The starting design is a 114-residue nanobody against an (S)-ureidoglycine aminohydrolase cupin domain-containing protein from Chloroflexota. It sits across several target strands and an adjoining stretch of helix and loop. Every structure and outcome here is a prediction, with no measured affinity behind it.

Target: MSNQDGLIRSIDPHSAVLDSWPITERDILQGTPAASGKVLWQSDNQCLLNGVWSCTPGSFEFDFTWDETIYFINGRVEISDESGHSQIYNGGDYIHITKGTKTVWKVKQKILKVFYIRSDDPVVF

Starting nanobody: QVQLVESGGGLVQAEGSLRLSCLVSGDISNVLGIGWYRQAPGKQREFVARIKSDGSIDYADSVRGRFTISKDNSKKTLYLQMGSLQPEDTAVYYCRLIASGAYWGQGTQVTVSS

Predicted complex (target, then binder):
């Protein structure tokens, strides 16, 4: 559910209908993670955007070509970076992933998150 | 303390062949995948090929049919057989292991002359 009525926009992440944003099969490492999401707002030049994202359990690679700030509403995921260091994140965690970070996501329990993306290039889903 | 050491790079003429090796050492558990990436000058590192934990293999479209990934578990070695090489294949080739952690090797240079 999104709010389209002018200068204030809103979405209820718990009840919003999310669109399928499939993970490229080549990037999937284990399981059948299914991602979905919805953009709340995107700037005119398409370089800034925020929204909601959800993903079922499984493991995949994701290379961040943008900066992304994430608040995890619920779920459990282990995220590793290029150095091999990893950390588990749960609902309530608030993180930032810098452009250029090559990550591995191991979703343990279905994730629901809100995100904000800053990109040097237009972002199209 | 996982270590990945690539070898087999070099200079080769177009249409030639090379075989890259990646020796894996250290404490390895819960392997999800092992593969090759490459980085050409001025470009971002890109996926080349991977063997997943279920044995399935993926290739980048640009190398499918020309490159073959394989491994020898007894030697703890990953291979990339590269055929029909073109100047566009010139890059530093990196081994990558995804297990309990995610690891890169130091890379090996492949240069394809026209």
């Amino acid at each position: 559910m999104s709010n389209q009525d002018g200068l204030i926009r809103s979405i209820d992440p718990h009840s919003a209908v999310l669109d399928s944003w499939p993970i490229t099969e080549r990037d999937i490492l284990q399981g059948t993670p299914a991602a979905s999401g919805k953009v709340l707002w995107q700037s005119d030049n398409q370089c800034l955007l925020n929204g909601v994202w959800s993903c079922t359990p499984g493991s995949f690679e994701f290379d961040f070509t943008w900066d992304e700030t994430i608040y995890f509403i619920n779920g459990r995921v282990e995220i590793s970076d290029e150095s091999g260091h990893s950390q588990i994140y749960n609902g309530g965690d608030y993180i930032h992933i810098t452009k250029g970070t090559k990550t591995v996501w191991k979703v343990k329990q279905k994730i629901l998150k809100v995100f904000y993306i800053r990109s040097d290039d237009p972002v199209v889903f | 303390q996982v270590q990945l050491v690539e070898s087999g790079g070099g200079l080769v003429q177009a249409e030639g062949s090379l075989r890259l090796s990646c020796l894996v050492s250290g404490d390895i558990s819960n392997v999800l995948g092992i593969g090759w990436y490459r980085q050409a000058p001025g470009k971002q590192r890109e996926f080349v090929a991977r063997i997943k934990s279920d044995g399935s293999i993926d290739y980048a479209d640009s190398v499918r049919g020309r490159f073959t990934i394989s491994k020898d578990n007894s030697k703890k070695t990953l291979y990339l057989q590269m055929g029909s090489l073109q100047p566009e294949d010139t890059a530093v080739y990196y081994c990558r292991l995804i297990a309990s952690g995610a690891y890169w090797g130091q890379g090996t240079q492949v240069t394809v002359s026209s």

Numbering runs sequentially along each chain, with no antibody scheme. The binder's CDR2 meets the target around Arg26, while its Leu32 and Ile98 both rest against target Leu29. Binder Arg50 and Arg96 form salt bridges with target Glu61, and the CDR3 backbone hydrogen-bonds to target Lys106.

## Variant 1: positions 32 and 58

Editing Leu32 to Ile in CDR1 and Asp58 to Tyr in CDR2 ranks lower than the start. Leu32 lies against target Leu29, Gln30 and Lys106, and Asp58 against target Arg26. The variant cannot be placed reliably, so its contacts are unknown. Either the altered branching or the loss of an acid beside arginine could be responsible.

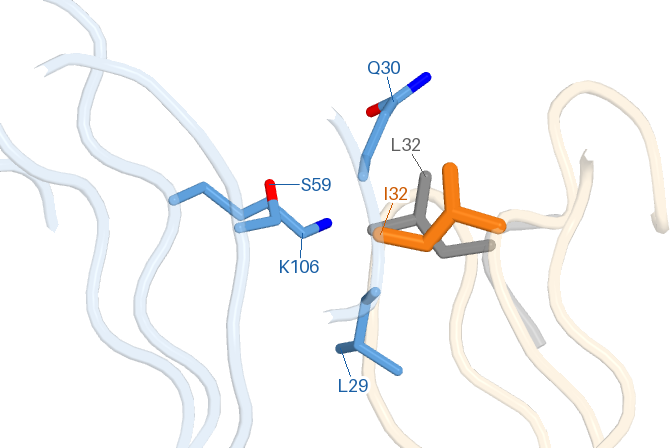
Leu32 to Ile near target Leu29, Gln30, Ser59 and Lys106, with the old side chain gray, the new one orange and target residues blue. Only one of the repeated predictions is pictured each time, with dashes for its possible hydrogen bonds; the text goes by what most predictions agree on, which may be fewer bonds.

## Variant 2: positions 32 and 100

Leu32 to Tyr, together with Ser100 to Gly in CDR3, is predicted to be damaging. Both original residues touch target Lys106, Ser100 through its backbone. Tyrosine adds bulk and glycine adds flexibility, but without a dependable model of the complex, neither can be singled out.

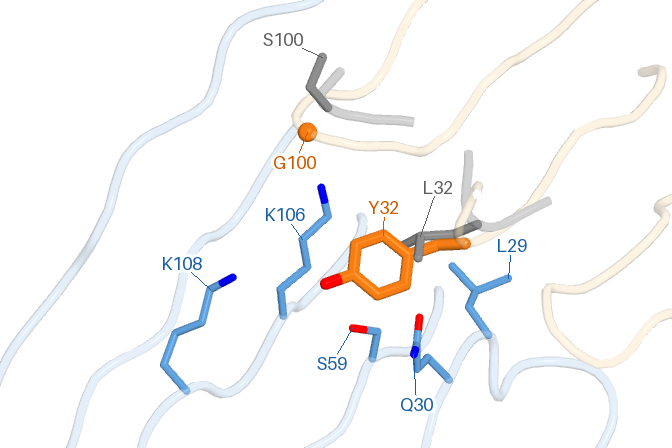
Leu32 to Tyr and Ser100 to Gly, with target Leu29, Gln30 and Lys106.

## Variant 3: position 99

With Ala99 to Gly in CDR3, the nanobody is predicted to bind more weakly than the start. Ala99 hydrogen-bonds to target Lys106 through its backbone, which glycine could also do in principle. The variant's placement is uncertain, so contacts do not explain the drop.

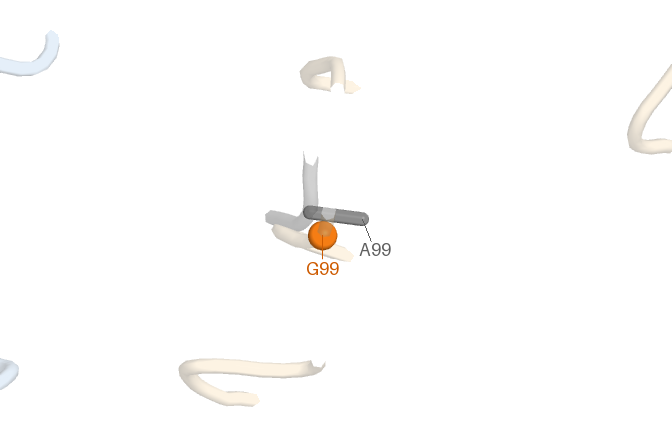
Ala99 to Gly, with no target residue near enough to draw.

## Variant 4: position 100

Ser100 to Tyr ranks lower, leaving the start as the best design so far. A large ring may be hard to fit where the loop backbone bonds to target Lys106, although no trustworthy pose is available to check this.

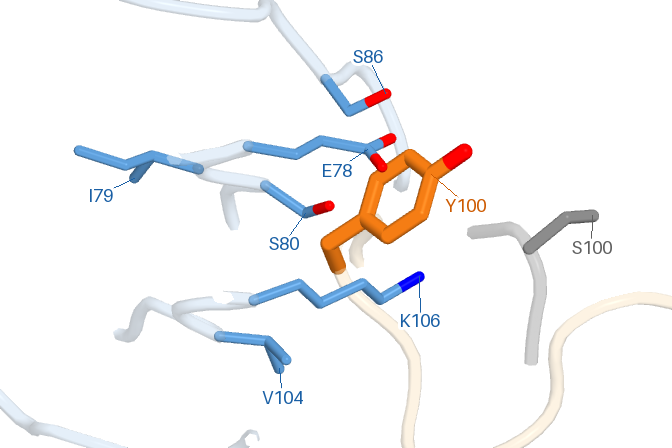
Ser100 to Tyr laid onto the earlier design's pose, near target Glu78, Ser80, Ser86 and Lys106.

## Variant 5: position 102

Ala102 to Ile in CDR3 is predicted to bind more tightly and is carried forward. Alanine only grazes target Asp81, Gly84 and Val104, whereas isoleucine settles against target Ser80, Asp81 and Val104. The larger hydrophobic side chain probably fills space that a methyl group cannot reach. That apparently outweighs the loss of hydrogen bonds from binder Tyr37 to target Glu61 and from the binder's Ser100 backbone to target Lys106.

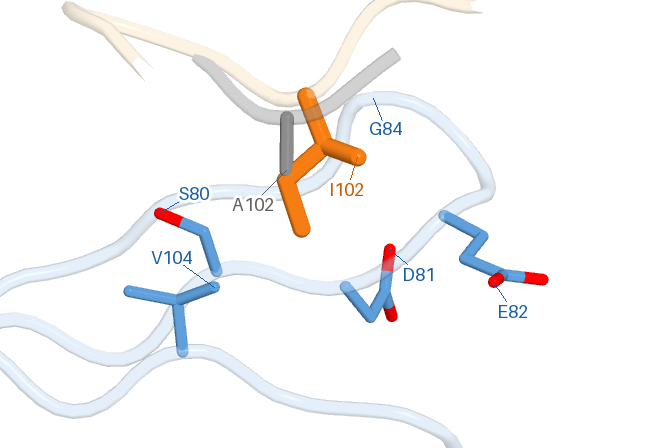
Ala102 to Ile beside target Ser80, Asp81 and Val104.

## Variant 6: position 59

Tyr59 to Leu in CDR2 is predicted to be tolerated, ranking about level with variant 5, and is not kept. A marginal contact with target Arg26 becomes a backbone hydrogen bond. The ring seems dispensable, but the new bond brings no clear net gain.

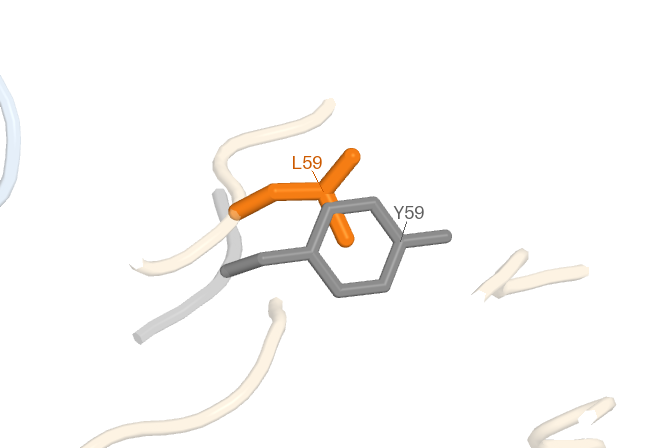
Tyr59 to Leu, with no target residue within drawing range.

## Variant 7: positions 32 and 100

Combining Leu32 to Val with Ser100 to Ala ranks far lower than variant 5. In that design, Ser100 only brushes target Glu78, Ser86 and Lys106, while Leu32 sits against target Leu29, Gln30 and Lys106. Valine may be too short for that patch, but the edits are not separated and the new binding geometry is unresolved.

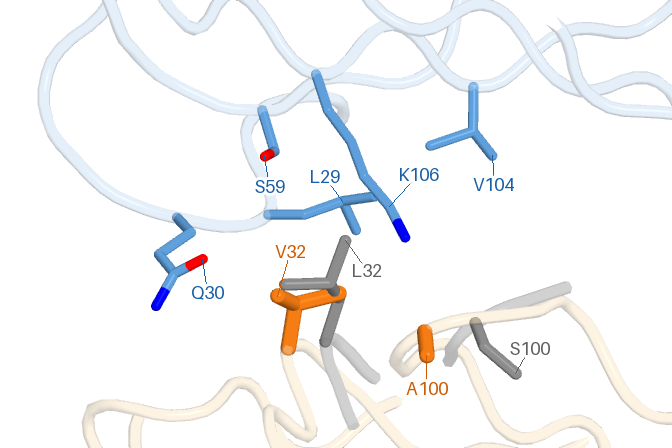
Leu32 to Val and Ser100 to Ala, with target Leu29, Gln30 and Lys106.

## Variant 8: position 100

Ser100 to Tyr, now alongside Ile102, is predicted to be strongly damaging. Again no reliable pose emerges. Since serine makes so little contact here, trouble accommodating the ring seems likelier than the loss of a valuable interaction. A light contact does not necessarily mean spare room.

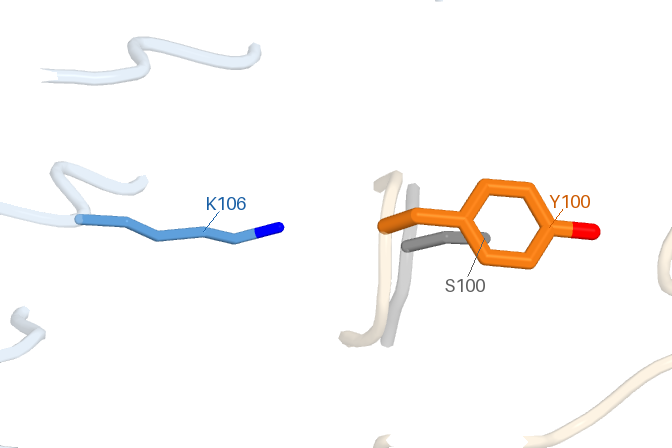
Ser100 to Tyr beside target Lys106.

## Variant 9: positions 30 and 59

Asn30 to Asp in CDR1 plus Tyr59 to Ala ranks higher, and both edits join the best design so far. Binder position 30 has no lasting target contact before or after. Ala59 makes a backbone hydrogen bond to target Arg26, which tyrosine hardly reached, and binder Asp58 gains a salt bridge to that arginine. Leu59 made the backbone bond without benefit, so the salt bridge is a plausible difference, though neither edit can take sole credit.

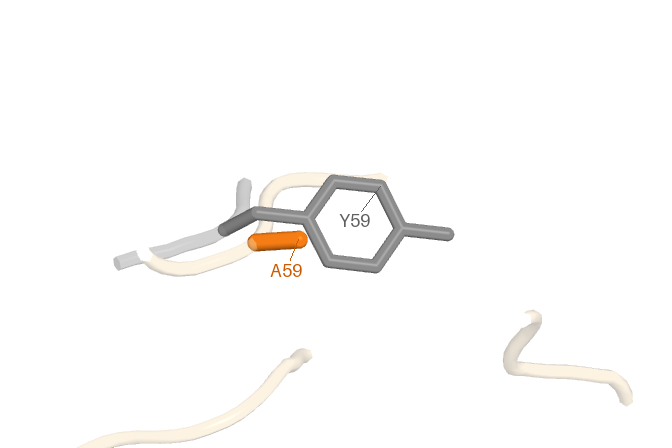
Tyr59 to Ala, with no target residue close enough to show.

## Variant 10: positions 50, 98 and 100

Arg50 to Leu in CDR2, with Ile98 to Ser and Ser100 to Asp in CDR3, is predicted to bind more weakly than variant 9. Leu50 gives up the salt bridge to target Glu61 and the hydrogen bond to the target's Arg26 backbone. Ser98 trades packing against target Leu29, Glu61 and Val104 for a hydrogen bond to Glu61, while Asp100 stays peripheral.

Binder Ile102 shifts from target Ser80 toward Lys102 and Thr103, and the links from binder Ala59 to target Arg26 and binder Arg96 to target Glu82 disappear. The new contacts apparently cannot repay these losses.

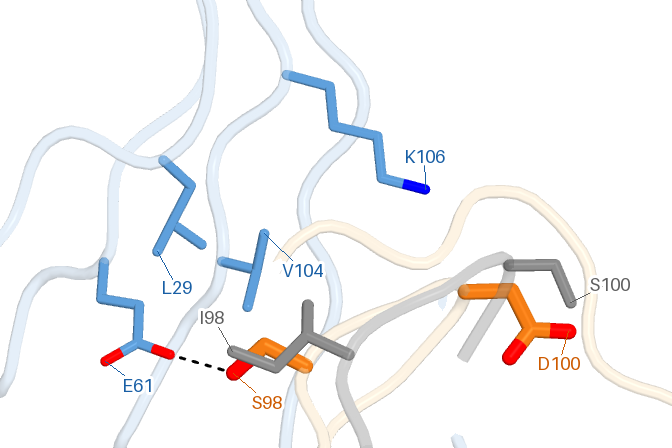
Ile98 to Ser and Ser100 to Asp, with target Leu29, Glu61, Val104 and Lys106.

## Variant 11: positions 32, 58 and 98

Together, Leu32 to Ile, Asp58 to Val and Ile98 to Val rank far lower. Ile32 loses target Lys106, Val98 loses target Glu61, and Val58 still touches target Arg26 but cannot pair with its charge. Hydrogen bonds also vanish from binder Lys52 to the target backbone at Glu25 and Ile28, and from binder Ala59 to Arg26. Modest changes in shape and charge seem to add up across the interface.

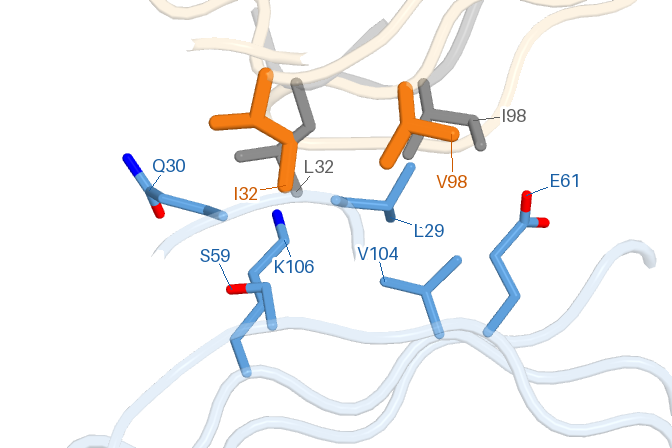
Leu32 to Ile and Ile98 to Val among target Leu29, Gln30, Glu61, Val104 and Lys106.

## Variant 12: position 99

Ala99 to Val is predicted to bind much more weakly than variant 9. The backbone bond to target Lys106 survives, and binder Ser53 even gains a hydrogen bond to the target's Leu29 backbone. The contacts do not explain the result, though a branched side chain might strain the loop.

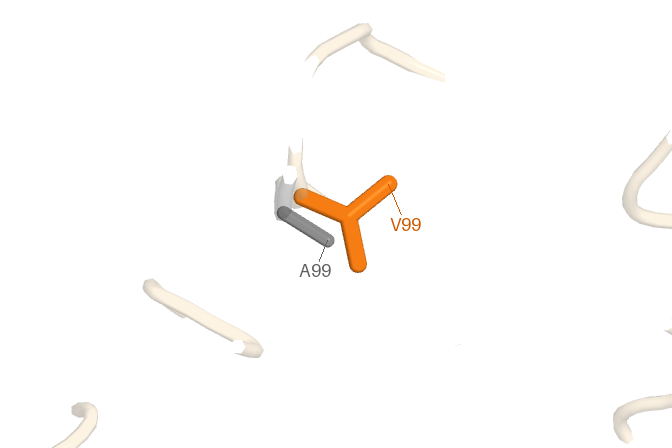
Ala99 to Val, with no target residue near enough to appear.

## Variant 13: positions 54, 99 and 101

Asp54 to Gly in CDR2, with Ala99 to Gly and Gly101 to Leu in CDR3, is predicted to be advantageous, and all three are carried forward. Binder position 54 has no persistent target contact either way, and Gly99 keeps the backbone bond to target Lys106. Leu101 lightly touches target Gly84 and Ser86, where glycine made no steady contact.

That small addition hardly settles the cause. Gly99 alone ranked lower in variant 3, so either its effect depends on context or the accompanying edits outweigh it.

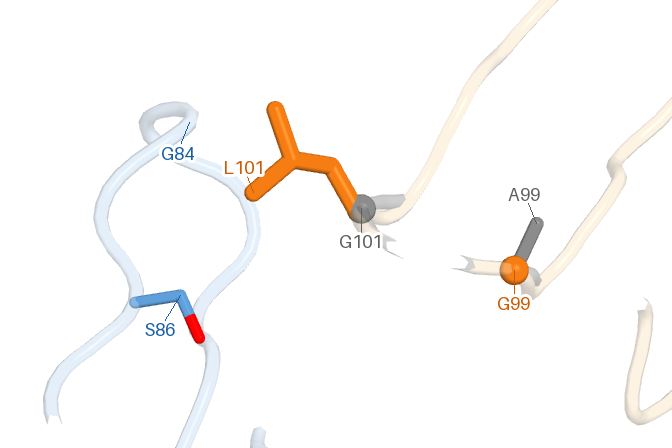
Ala99 to Gly and Gly101 to Leu, with target Gly84 and Ser86.

## Variant 14: positions 58, 59 and 102

Asp58 to Tyr, Ala59 to Trp and Ile102 to Trp rank far lower than variant 13. The original residues hold target Arg26 by a salt bridge and a backbone bond, and cover target Ser80, Asp81, Glu82 and Val104. No convincing arrangement is found for the variant. Tyrosine removes the charge, and the large rings may crowd both patches.

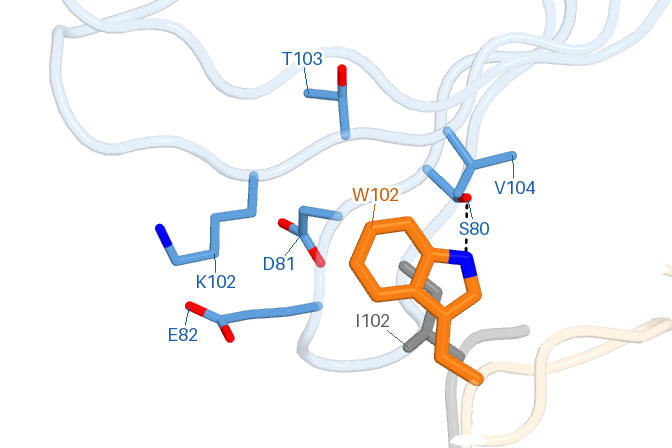
Ile102 to Trp near target Ser80, Asp81, Glu82 and Val104.

## Variant 15: positions 32, 101 and 102

The combination of Leu32 to Ile, Leu101 to Tyr and Ile102 to Val is predicted to be very damaging. It reshapes the side chains lying against target Leu29 and Val104, and puts a ring where leucine skimmed target Gly84 and Ser86. Poorer packing is a reasonable guess, but the pose is too uncertain to show it.

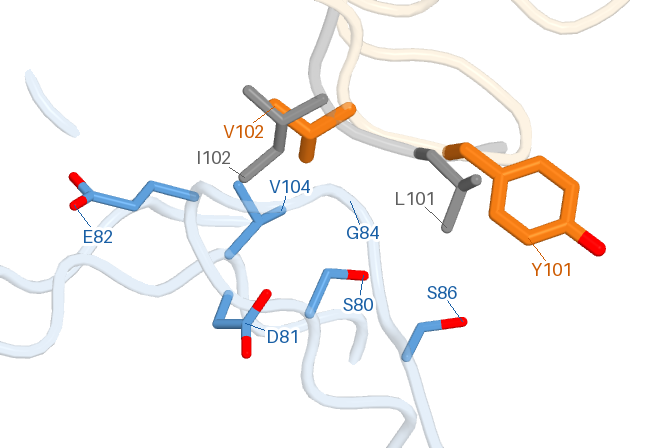
Ile102 to Val and Leu101 to Tyr, with target Ser80, Gly84, Ser86 and Val104.

## Variant 16: positions 50 and 53

With Arg50 to Glu and Ser53 to Thr in CDR2, the design is predicted to bind far more weakly. Arg50 paired with target Glu61 and bonded to the target's Arg26 backbone. Glu50 instead puts a negative charge beside Glu61, making repulsion the likeliest explanation. Thr53 loses faint contacts with target Leu29 and Gln30. Binder Arg96 also loses its bridge to target Glu82, while binder Leu101 gains packing against target Gly84.

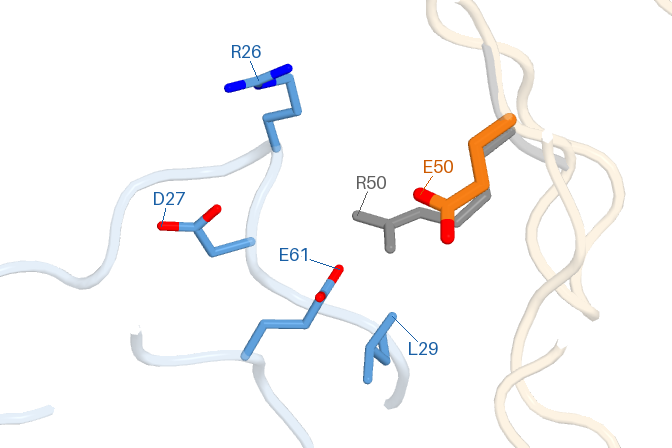
Arg50 to Glu among target Arg26, Asp27, Leu29 and Glu61.

## Variant 17: positions 32, 99 and 102

Leu32 to Tyr, Gly99 to Leu and Ile102 to Val rank much lower than the best design so far. Tyr32 exchanges target Leu29 for Ser59, and Val102 retains only glancing contact with target Glu82 and Val104. Leu99 keeps the backbone bond to target Lys106. Binder Asp58 loses its bridge to target Arg26, and binder Ile98 its contact with target Glu61, suggesting a broadly poorer fit.

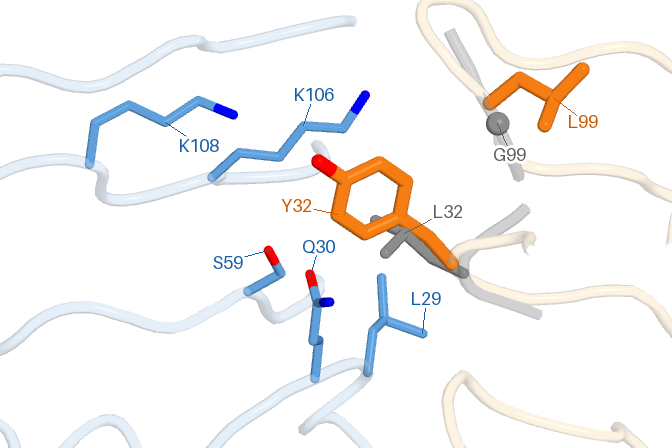
Leu32 to Tyr and Gly99 to Leu, with target Leu29, Gln30, Ser59 and Lys106.

## The resulting design

Variant 13 is the best overall and ranks far higher than the start, with a confidently predicted interface. It carries Asn30 to Asp, Asp54 to Gly, Tyr59 to Ala, Ala99 to Gly, Gly101 to Leu and Ala102 to Ile.

Final nanobody: QVQLVESGGGLVQAEGSLRLSCLVSGDISDVLGIGWYRQAPGKQREFVARIKSGGSIDAADSVRGRFTISKDNSKKTLYLQMGSLQPEDTAVYYCRLIGSLIYWGQGTQVTVSS

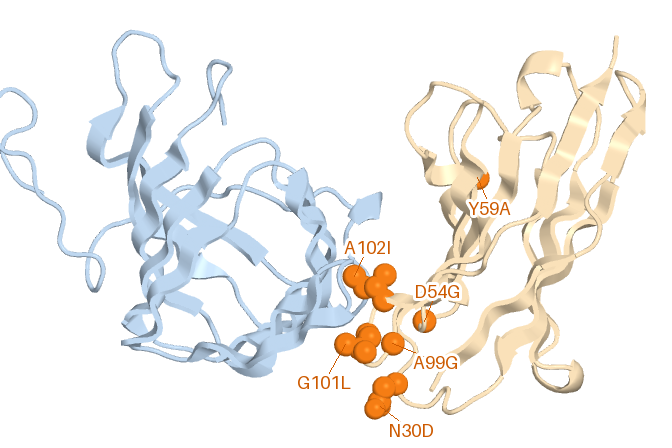
The whole final complex, with the target pale blue, the binder pale orange and side chains that differ from the start as orange spheres.

The predictions favor aliphatic side chains of a particular reach: binder Leu32 and Ile98 around target Leu29, and binder Ile102 against target Ser80 to Glu82 and Val104. Only Ile102 has its benefit isolated by a single edit.

They also favor complementary charges, with binder Arg50 and Arg96 facing target Glu61, Arg96 also reaching target Glu82, and binder Asp58 facing target Arg26. Binder Arg64 remains near that arginine, an untested like-charge pairing. Binder Lys52 bonds to the target backbone, while the small binder residues Ala59 and Gly99 use their own backbones to hold target Arg26 and Lys106, respectively.

On the binder, the predictions argue against tyrosine at 100 and valine at 99. With less certainty, because the edits came in groups, they also discourage replacing Leu32, shortening Ile98 or Ile102, placing leucine at 99 or tryptophan at 102, neutralizing Asp58, and removing or reversing the charge of Arg50.